Student: What is the starting design, and how does it sit on its target?

Tutor: It is an 80-residue helical minibinder against DsbH, a bacterial disulfide bond reductase. Every structure and binding effect we discuss is computed, with none measured.

Target: MKTIISAIMMVMFSMGMNAQNRLENAKKEAMENKELILLSFSGSDWCIPCIKLHKNIIETEDFSKLRSDKIIVYINADFPRNKKNQLSSDIKKENASLADQYNPKGLFPYTLLLDSDGKVVKKWEGLPSENALAFSKEIRDLQQQQTR

Starting binder: ETLREKFEEYQKEYGSSPFTIYNFFQYEIYENIPEDKREEAFEKLRKKFLKAKEKKISEEELFKEMEKFFEKLLKELEKQ

Here is the predicted structure of the unmutated complex.
């Protein structure tokens, strides 16, 4: 129960890790594991091209391997309209804050690849032209270039 | 219930920001404009939002500009 590792981990993660926003947690994971951060802005229950992006890319095995191989941390900043799909107040506020910072043009869908400092490496406006395989390959190539 | 009153409830959930204003009016488009005209309406709203942001006006002034624009947009689309 009392371990030196526990004290070090608490300094690295902060006791408020679960109460902090998802971007700060993603930056810590990306720094530790040499990952990139994929941040998407979507309207899951109203945005037709967002729904297509999820089906054709996000829900595929090619994309899921990016996450399981620790190439990216994925954040979906979703803005649903239906009351039954509403997110918690904390997530709603974080999504709006992320959009003010990273989506100044108010695009949906809008997808960014960030480094561990939150700097934009690549962005896709609207539905990407790449299929899931090409999209995933590009992200792997960028991860190798950025995390050296 | 006025647009202002709806917005104030919306803002409690999303916080105070220019994007919250823009997103509120996207919701109003979804609720008030027929599906076949929504894509055009969303793009017009986005362009207005960008132009209004360039003026570096207060959030209150931004809301008023977006509200006035939304009312015009509804009238334009009803004439079709």
């Amino acid at each position: 129960m009392k371990t030196i590792i526990s004290a070090i981990m608490m300094v690295m993660f902060s006791m408020g890790m679960n109460a902090q926003n998802r971007l700060e947690n993603a930056k810590k994971e990306a720094m530790e594991n040499k990952e990139l951060i994929l941040l998407s802005f979507s309207g899951s229950d109203w945005c037709i091209p967002c729904i297509k992006l999820h089906k054709n890319i996000i829900e595929t095995e090619d994309f899921s391997k990016l996450r399981s191989d620790k190439i990216i941390v994925y954040i979906n900043a979703d803005f649903p309209r239906n009351k039954k799909n509403q997110l918690s107040s904390d997530i709603k506020k974080e999504n709006a804050s992320l959009a003010d910072q990273y989506n100044p043009k108010g695009l949906f869908p809008y997808t960014l690849l960030l480094d561990s400092d939150g700097k934009v490496v690549k962005k896709w406006e609207g539905l990407p032209s790449e299929n899931a395989l090409a999209f995933s390959k590009e992200i792997r190539d960028l991860q190798q270039q950025q995390t050296r | 219930e006025t647009l202002r009153e709806k917005f104030e409830e919306y803002q409690k959930e999303y916080g105070s920001s220019p994007f919250t204003i823009y997103n509120f009016f996207q919701y109003e488009i979804y609720e008030n404009i027929p599906e076949d005209k929504r894509e055009e309406a969303f793009e017009k709203l986005r362009k207005k939002f960008l132009k209004a942001k360039e003026k570096k006006i207060s959030e209150e002034e931004l809301f008023k500009e977006m509200e006035k624009f939304f009312e015009k947009l509804l009238k334009e689309l009803e004439k079709q």

The binder lies mostly against target loops. Its Phe19 nestles among the target's Phe79, Ala99 and Phe108, while its Tyr30 and Phe42 meet Trp46. Binder residues Tyr22, Arg46 and Lys53 hydrogen-bond to the target backbone at Gly106, Lys105 and Pro104, respectively.

Student: What does F19Y/K53M do?

Tutor: The mutant ranks lower than the start, and its placement on the target is uncertain. In helix 2, Tyr19 adds a hydroxyl to a ring with largely nonpolar neighbours. In helix 3, Met53 cannot supply lysine's hydrogen bond to the target's Pro104. Either could be responsible.

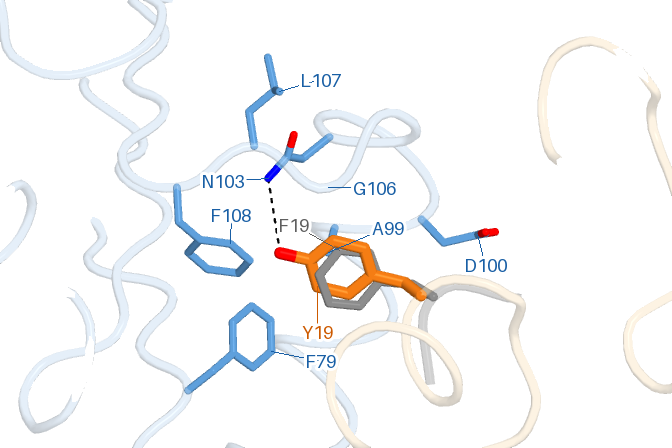
F19Y near target Phe79, Ala99 and Phe108, with the old side chain gray, the new one orange and target residues blue. These views use one predicted model apiece and draw its polar contacts as dashes; some don't hold up in repeat predictions, and the text doesn't count them.

Student: And F19W/N23F?

Tutor: Computed binding goes down, again without a reliable pose. Two larger side chains may crowd the target's Phe79, and Phe23 gives up the hydrogen bond that Asn23 makes to the target's Arg81.

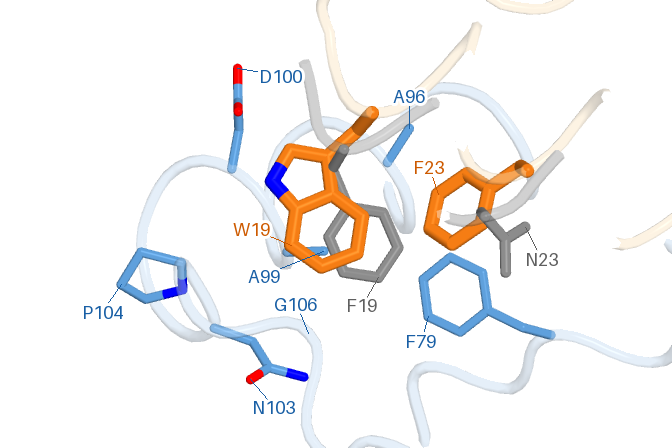
F19W/N23F with target Phe79, Ala99 and Asp100.

Student: How about Y14R/F49W?

Tutor: Predicted binding is improved, making this the running best. In helix 1, Arg14 abandons tyrosine's contacts with target Phe79 and Ala96 but hydrogen-bonds to Gln86, despite lying near the like-charged Lys92. In helix 3, Phe49 only grazes the target's Pro104, whereas the broader Trp49 covers Pro104, Lys105 and Gly106. Either gain could outweigh the losses, which include the bond from binder Asn23 to Arg81.

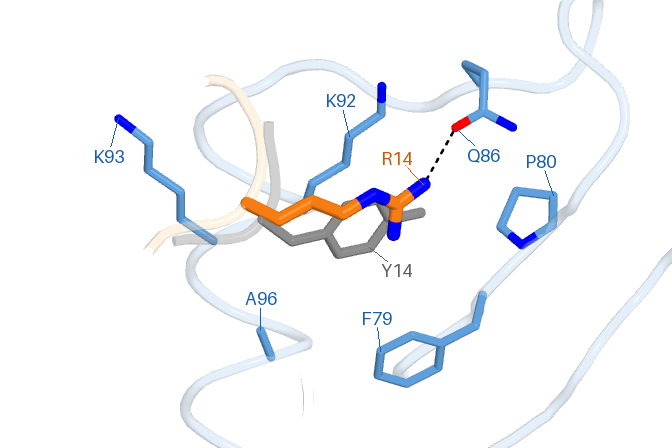
Y14R with target Phe79, Gln86, Lys92 and Ala96.

Student: What happens with F42I/R46E?

Tutor: It ranks far below the running best, with no dependable pose. Both mutations are in helix 3. Ile42 removes a ring that rests against target Trp46 and Arg81, and Glu46 cannot donate arginine's hydrogen bond to the backbone of target Lys105.

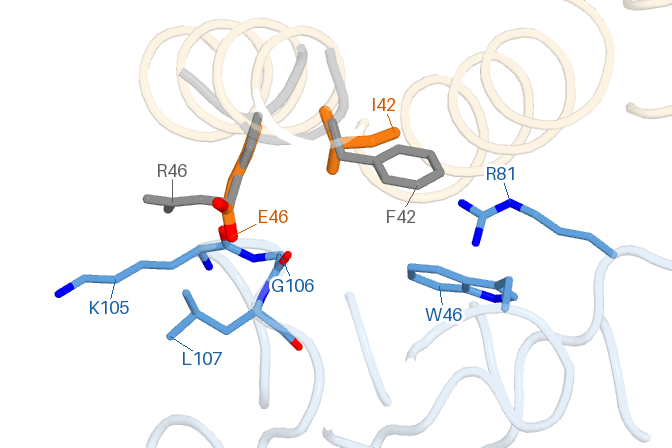
F42I/R46E laid onto the earlier pose, with target Trp46, Arg81 and Lys105.

Student: And E13I/R46L?

Tutor: Computed binding drops sharply, and the placement is again unresolved. Ile13 forfeits helix 1's salt bridge to target Lys92. Leu46 might still touch the target's Leu107, but its side chain cannot hydrogen-bond.

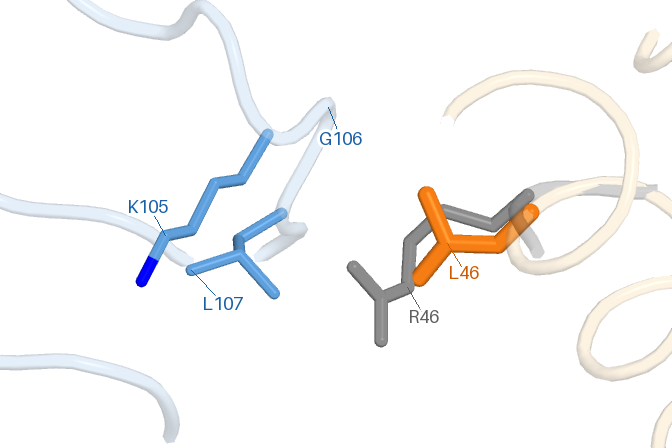
R46L laid onto the earlier pose, with target Lys105, Gly106 and Leu107.

Student: What about N23E alone?

Tutor: That ranks lower. In the running best, Asn23 only brushes target Phe79 and Arg81. Glu23 leans on Phe79 without forming a salt bridge to Arg81, so its charge may go uncompensated.

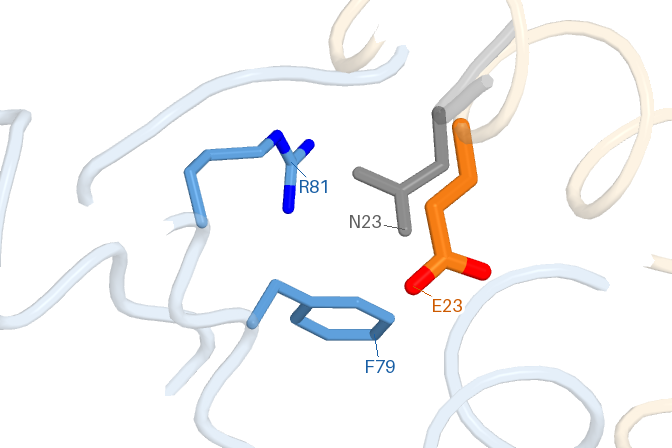
N23E with target Phe79 and Arg81.

Student: And T20V?

Tutor: Computed binding goes up, and Val20 is carried forward. Replacing a hydroxyl with a methyl makes this helix 2 position less polar, but both residues merely skim the target's Ala96. The contacts do not explain the gain.

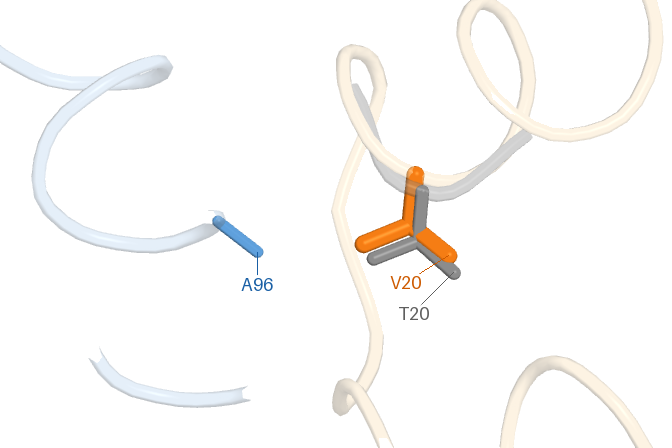
T20V beside target Ala96.

Student: How does Q26L/L74I fare?

Tutor: It ranks higher and becomes the running best. Gln26 in helix 2 has by now only slight contact with target Trp46 and Phe108, while Leu26 settles against both, as suits a nonpolar side chain between aromatic rings. Ile74 in helix 4 makes no lasting contact, so Leu26 is the likelier cause, though neither is tested alone.

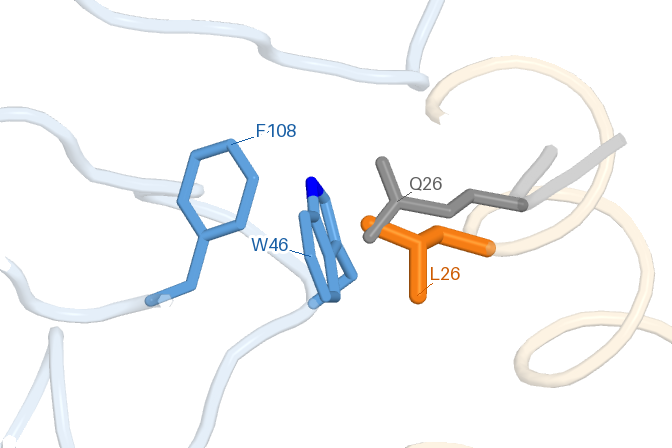
Q26L with target Trp46 and Phe108.

Student: What about Y30W/E31R?

Tutor: Predicted binding is reduced. In helix 2, Tyr30 touches both Trp46 and Arg81 of the target, but Trp30 keeps only Arg81. Arg31 also loses the salt bridge that Glu31 makes with Arg81. Binder Asn23 regains its bond to that arginine, apparently too little to compensate.

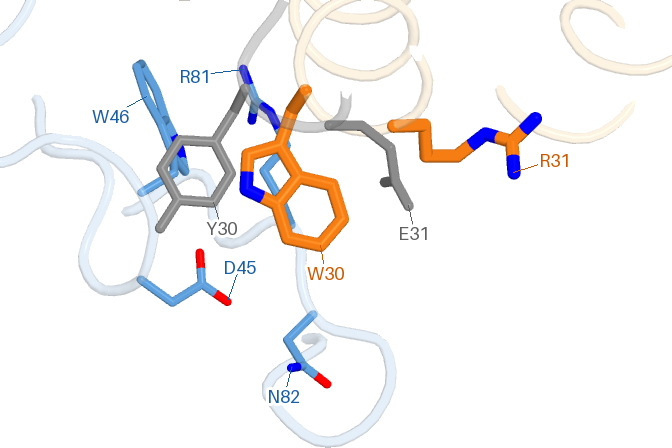
Y30W/E31R with target Trp46 and Arg81.

Student: And R14Q/F19W?

Tutor: This one ranks much lower. Gln14 draws back from target Lys92. Trp19 retains phenylalanine's nonpolar partners and adds target Gly106, but polar links disappear elsewhere, from binder Glu13 to Ser89, Ser17 to Asp100 and Glu31 to Arg81. The larger ring may disturb the fit, although Gln14 could contribute.

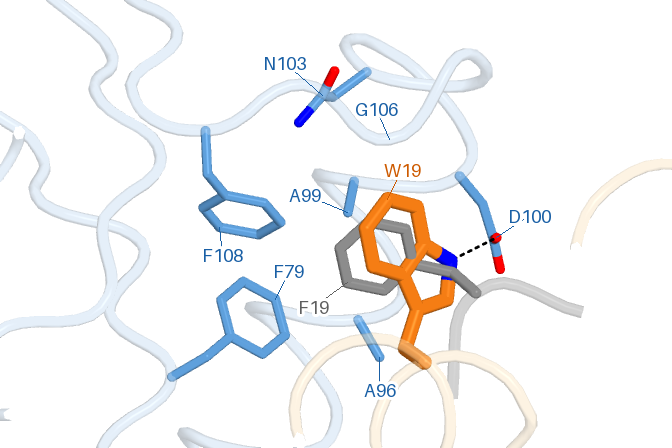
F19W with target Phe79, Ala99, Gly106 and Phe108.

Student: What does G15E/R46D give?

Tutor: Predicted binding is greatly reduced, and the binder adopts another pose. Gly15, in a loop, lightly touches target Lys93, while Glu15 finds no consistent partner. Asp46 loses arginine's hold on target Lys105 and Leu107 and only grazes Leu127, suggesting that an anchor has gone.

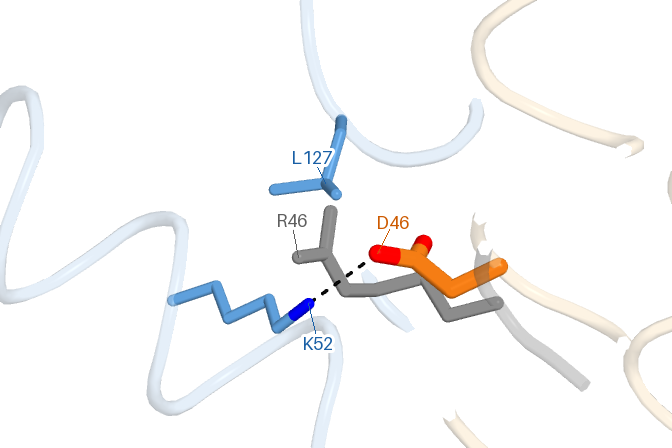
R46D, with the old binder laid onto the new pose, near target Lys52 and Leu127.

Student: How about L50D?

Tutor: Computed binding falls steeply, leaving no trustworthy pose. Leu50 in helix 3 lies against the target's Lys105. An acid beside lysine sounds attractive, but lysine also has a hydrocarbon stem, and this position probably needs nonpolar contact with it.

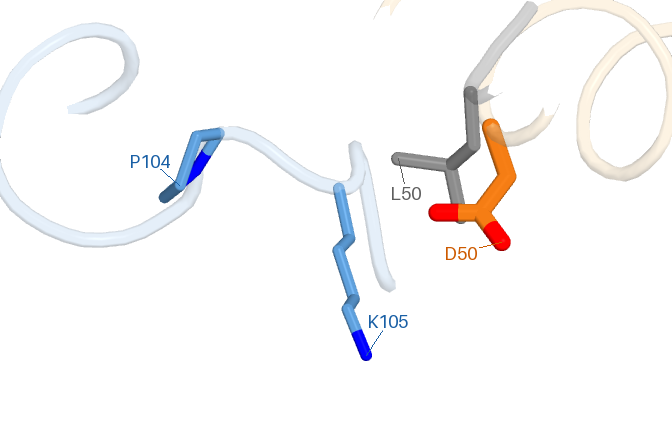
L50D with target Pro104 and Lys105.

Student: And W49Y/K53L?

Tutor: The mutant ranks far lower. Tyr49 hydrogen-bonds to the backbone of target Pro104 and touches Lys105, but loses tryptophan's coverage of Gly106. Leu53 gives up lysine's bond to Pro104, and binder Arg46 loses its bond to Lys105. One new hydrogen bond seems a poor exchange for these.

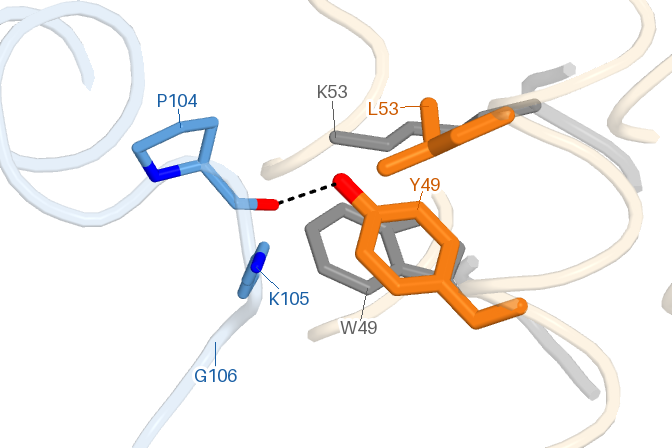
W49Y/K53L with target Pro104, Lys105 and Gly106.

Student: What about Y30E/R46D?

Tutor: Computed binding goes down a long way, and the pose changes. Glu30 still touches target Trp46 and forms a salt bridge with Arg81, but Asp46 is away from Lys105 and Leu107. Both mutants containing R46D shift, which points toward that mutation without isolating it.

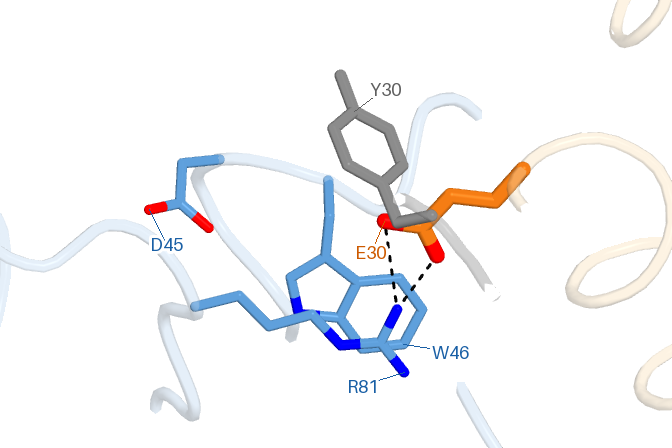
Y30E with target Trp46 and Arg81.

Student: And Y27D/F69Y?

Tutor: Predicted binding is greatly improved, giving a new running best. In helix 2, Tyr27 simply rests against target Arg81, whereas Asp27 forms a salt bridge with it. Binder Asn23 bonds to Arg81 again, while Glu31 loses its bridge and Leu26 leaves target Phe108. Tyr69 in helix 4 has no persistent target contact, so the new charge pairing is the more plausible cause, though the mutations come together.

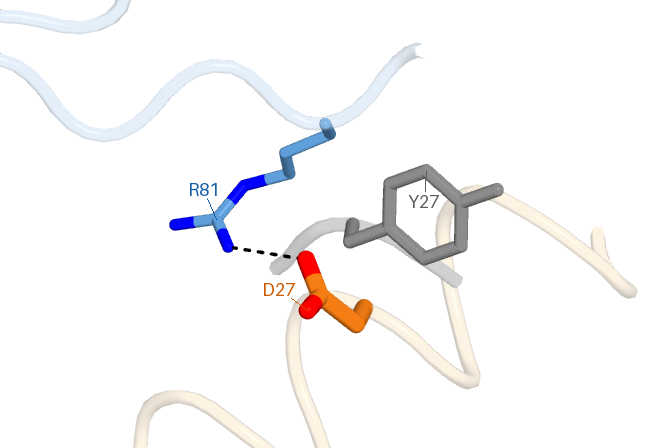
Y27D with target Arg81.

Student: What does S17H/K53L do?

Tutor: It ranks far lower, and its position on the target is uncertain. Ser17, in a loop, sits against target Asp100, where histidine may be too bulky. Leu53 again removes the side chain that bonds to the target's Pro104.

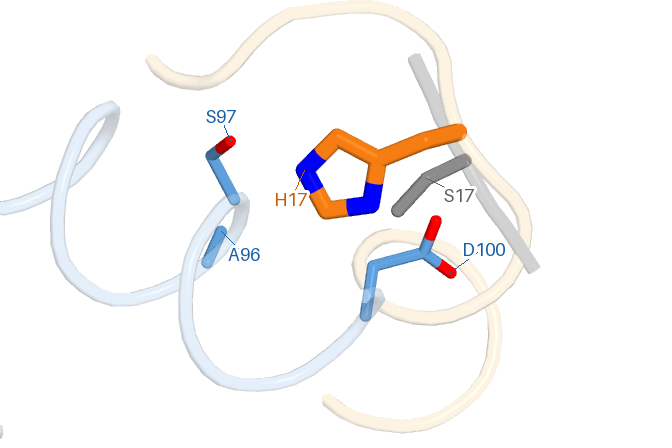
S17H laid onto the earlier pose, with target Ala96, Ser97 and Asp100.

Student: How about N23D/K47Q?

Tutor: Predicted binding is essentially unchanged, so the running best stays. Asp23 keeps contact with target Phe79 and forms a salt bridge and a backbone hydrogen bond with Arg81. Position 47 in helix 3 has no regular partner either way. With Asn23 already bonding to Arg81 and Asp27 pairing with it, another acid may add little.

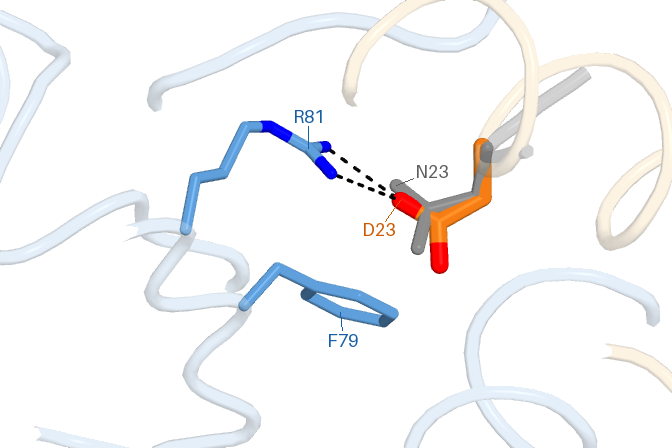
N23D with target Phe79 and Arg81.

Student: And L50F?

Tutor: It ranks about level and is not kept. Phe50 preserves leucine's contact with target Lys105 and also reaches Pro104. Together with L50D, this suggests that nonpolar character matters more here than extra size.

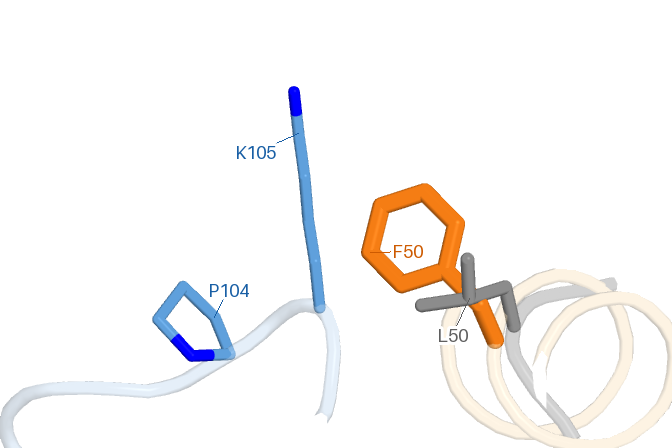
L50F with target Pro104 and Lys105.

Student: Which design is best overall?

Tutor: The one carrying Y14R/T20V/Q26L/Y27D/F49W/F69Y/L74I. It ranks far above the start, and its interface is predicted with confidence.

Final binder: ETLREKFEEYQKERGSSPFVIYNFFLDEIYENIPEDKREEAFEKLRKKWLKAKEKKISEEELFKEMEKYFEKLIKELEKQ

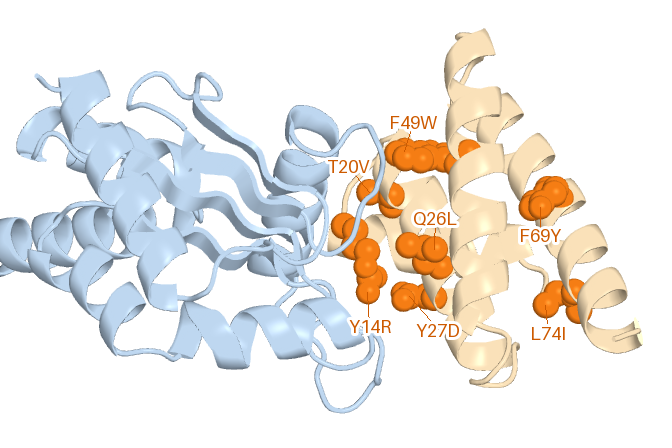
The final complex, with the target pale blue, the binder pale orange and side chains that differ from the start as orange spheres.

Student: So what does this target want from a binder?

Tutor: Along the target's loop from Pro104 to Leu107, the predictions favor hydrogen-bond donors for the backbone, supplied by binder Tyr22, Arg46 and Lys53. Beside them belong a broad ring such as Trp49 and a nonpolar residue at 50, either leucine or phenylalanine.

They also favor binder Phe19 against target Phe79, Ala99 and Phe108, with Tyr30 and Phe42 against Trp46. The target's Arg81 suits a short acid at binder position 27, asparagine or aspartate at 23, and Leu26 alongside. At the edge, binder Glu13 pairs with Lys92, Arg14 reaches Gln86, and the small Ser17 fits against Asp100. Valine is preferred to threonine at 20, for unclear reasons.

The predictions argue against aspartate at 50 and glutamate at 23, each tested alone. Every mutant that replaces the binder's Phe19, Tyr30, Arg46 or Lys53 also ranks lower, so those are best left in place, although each of these results involves a second mutation.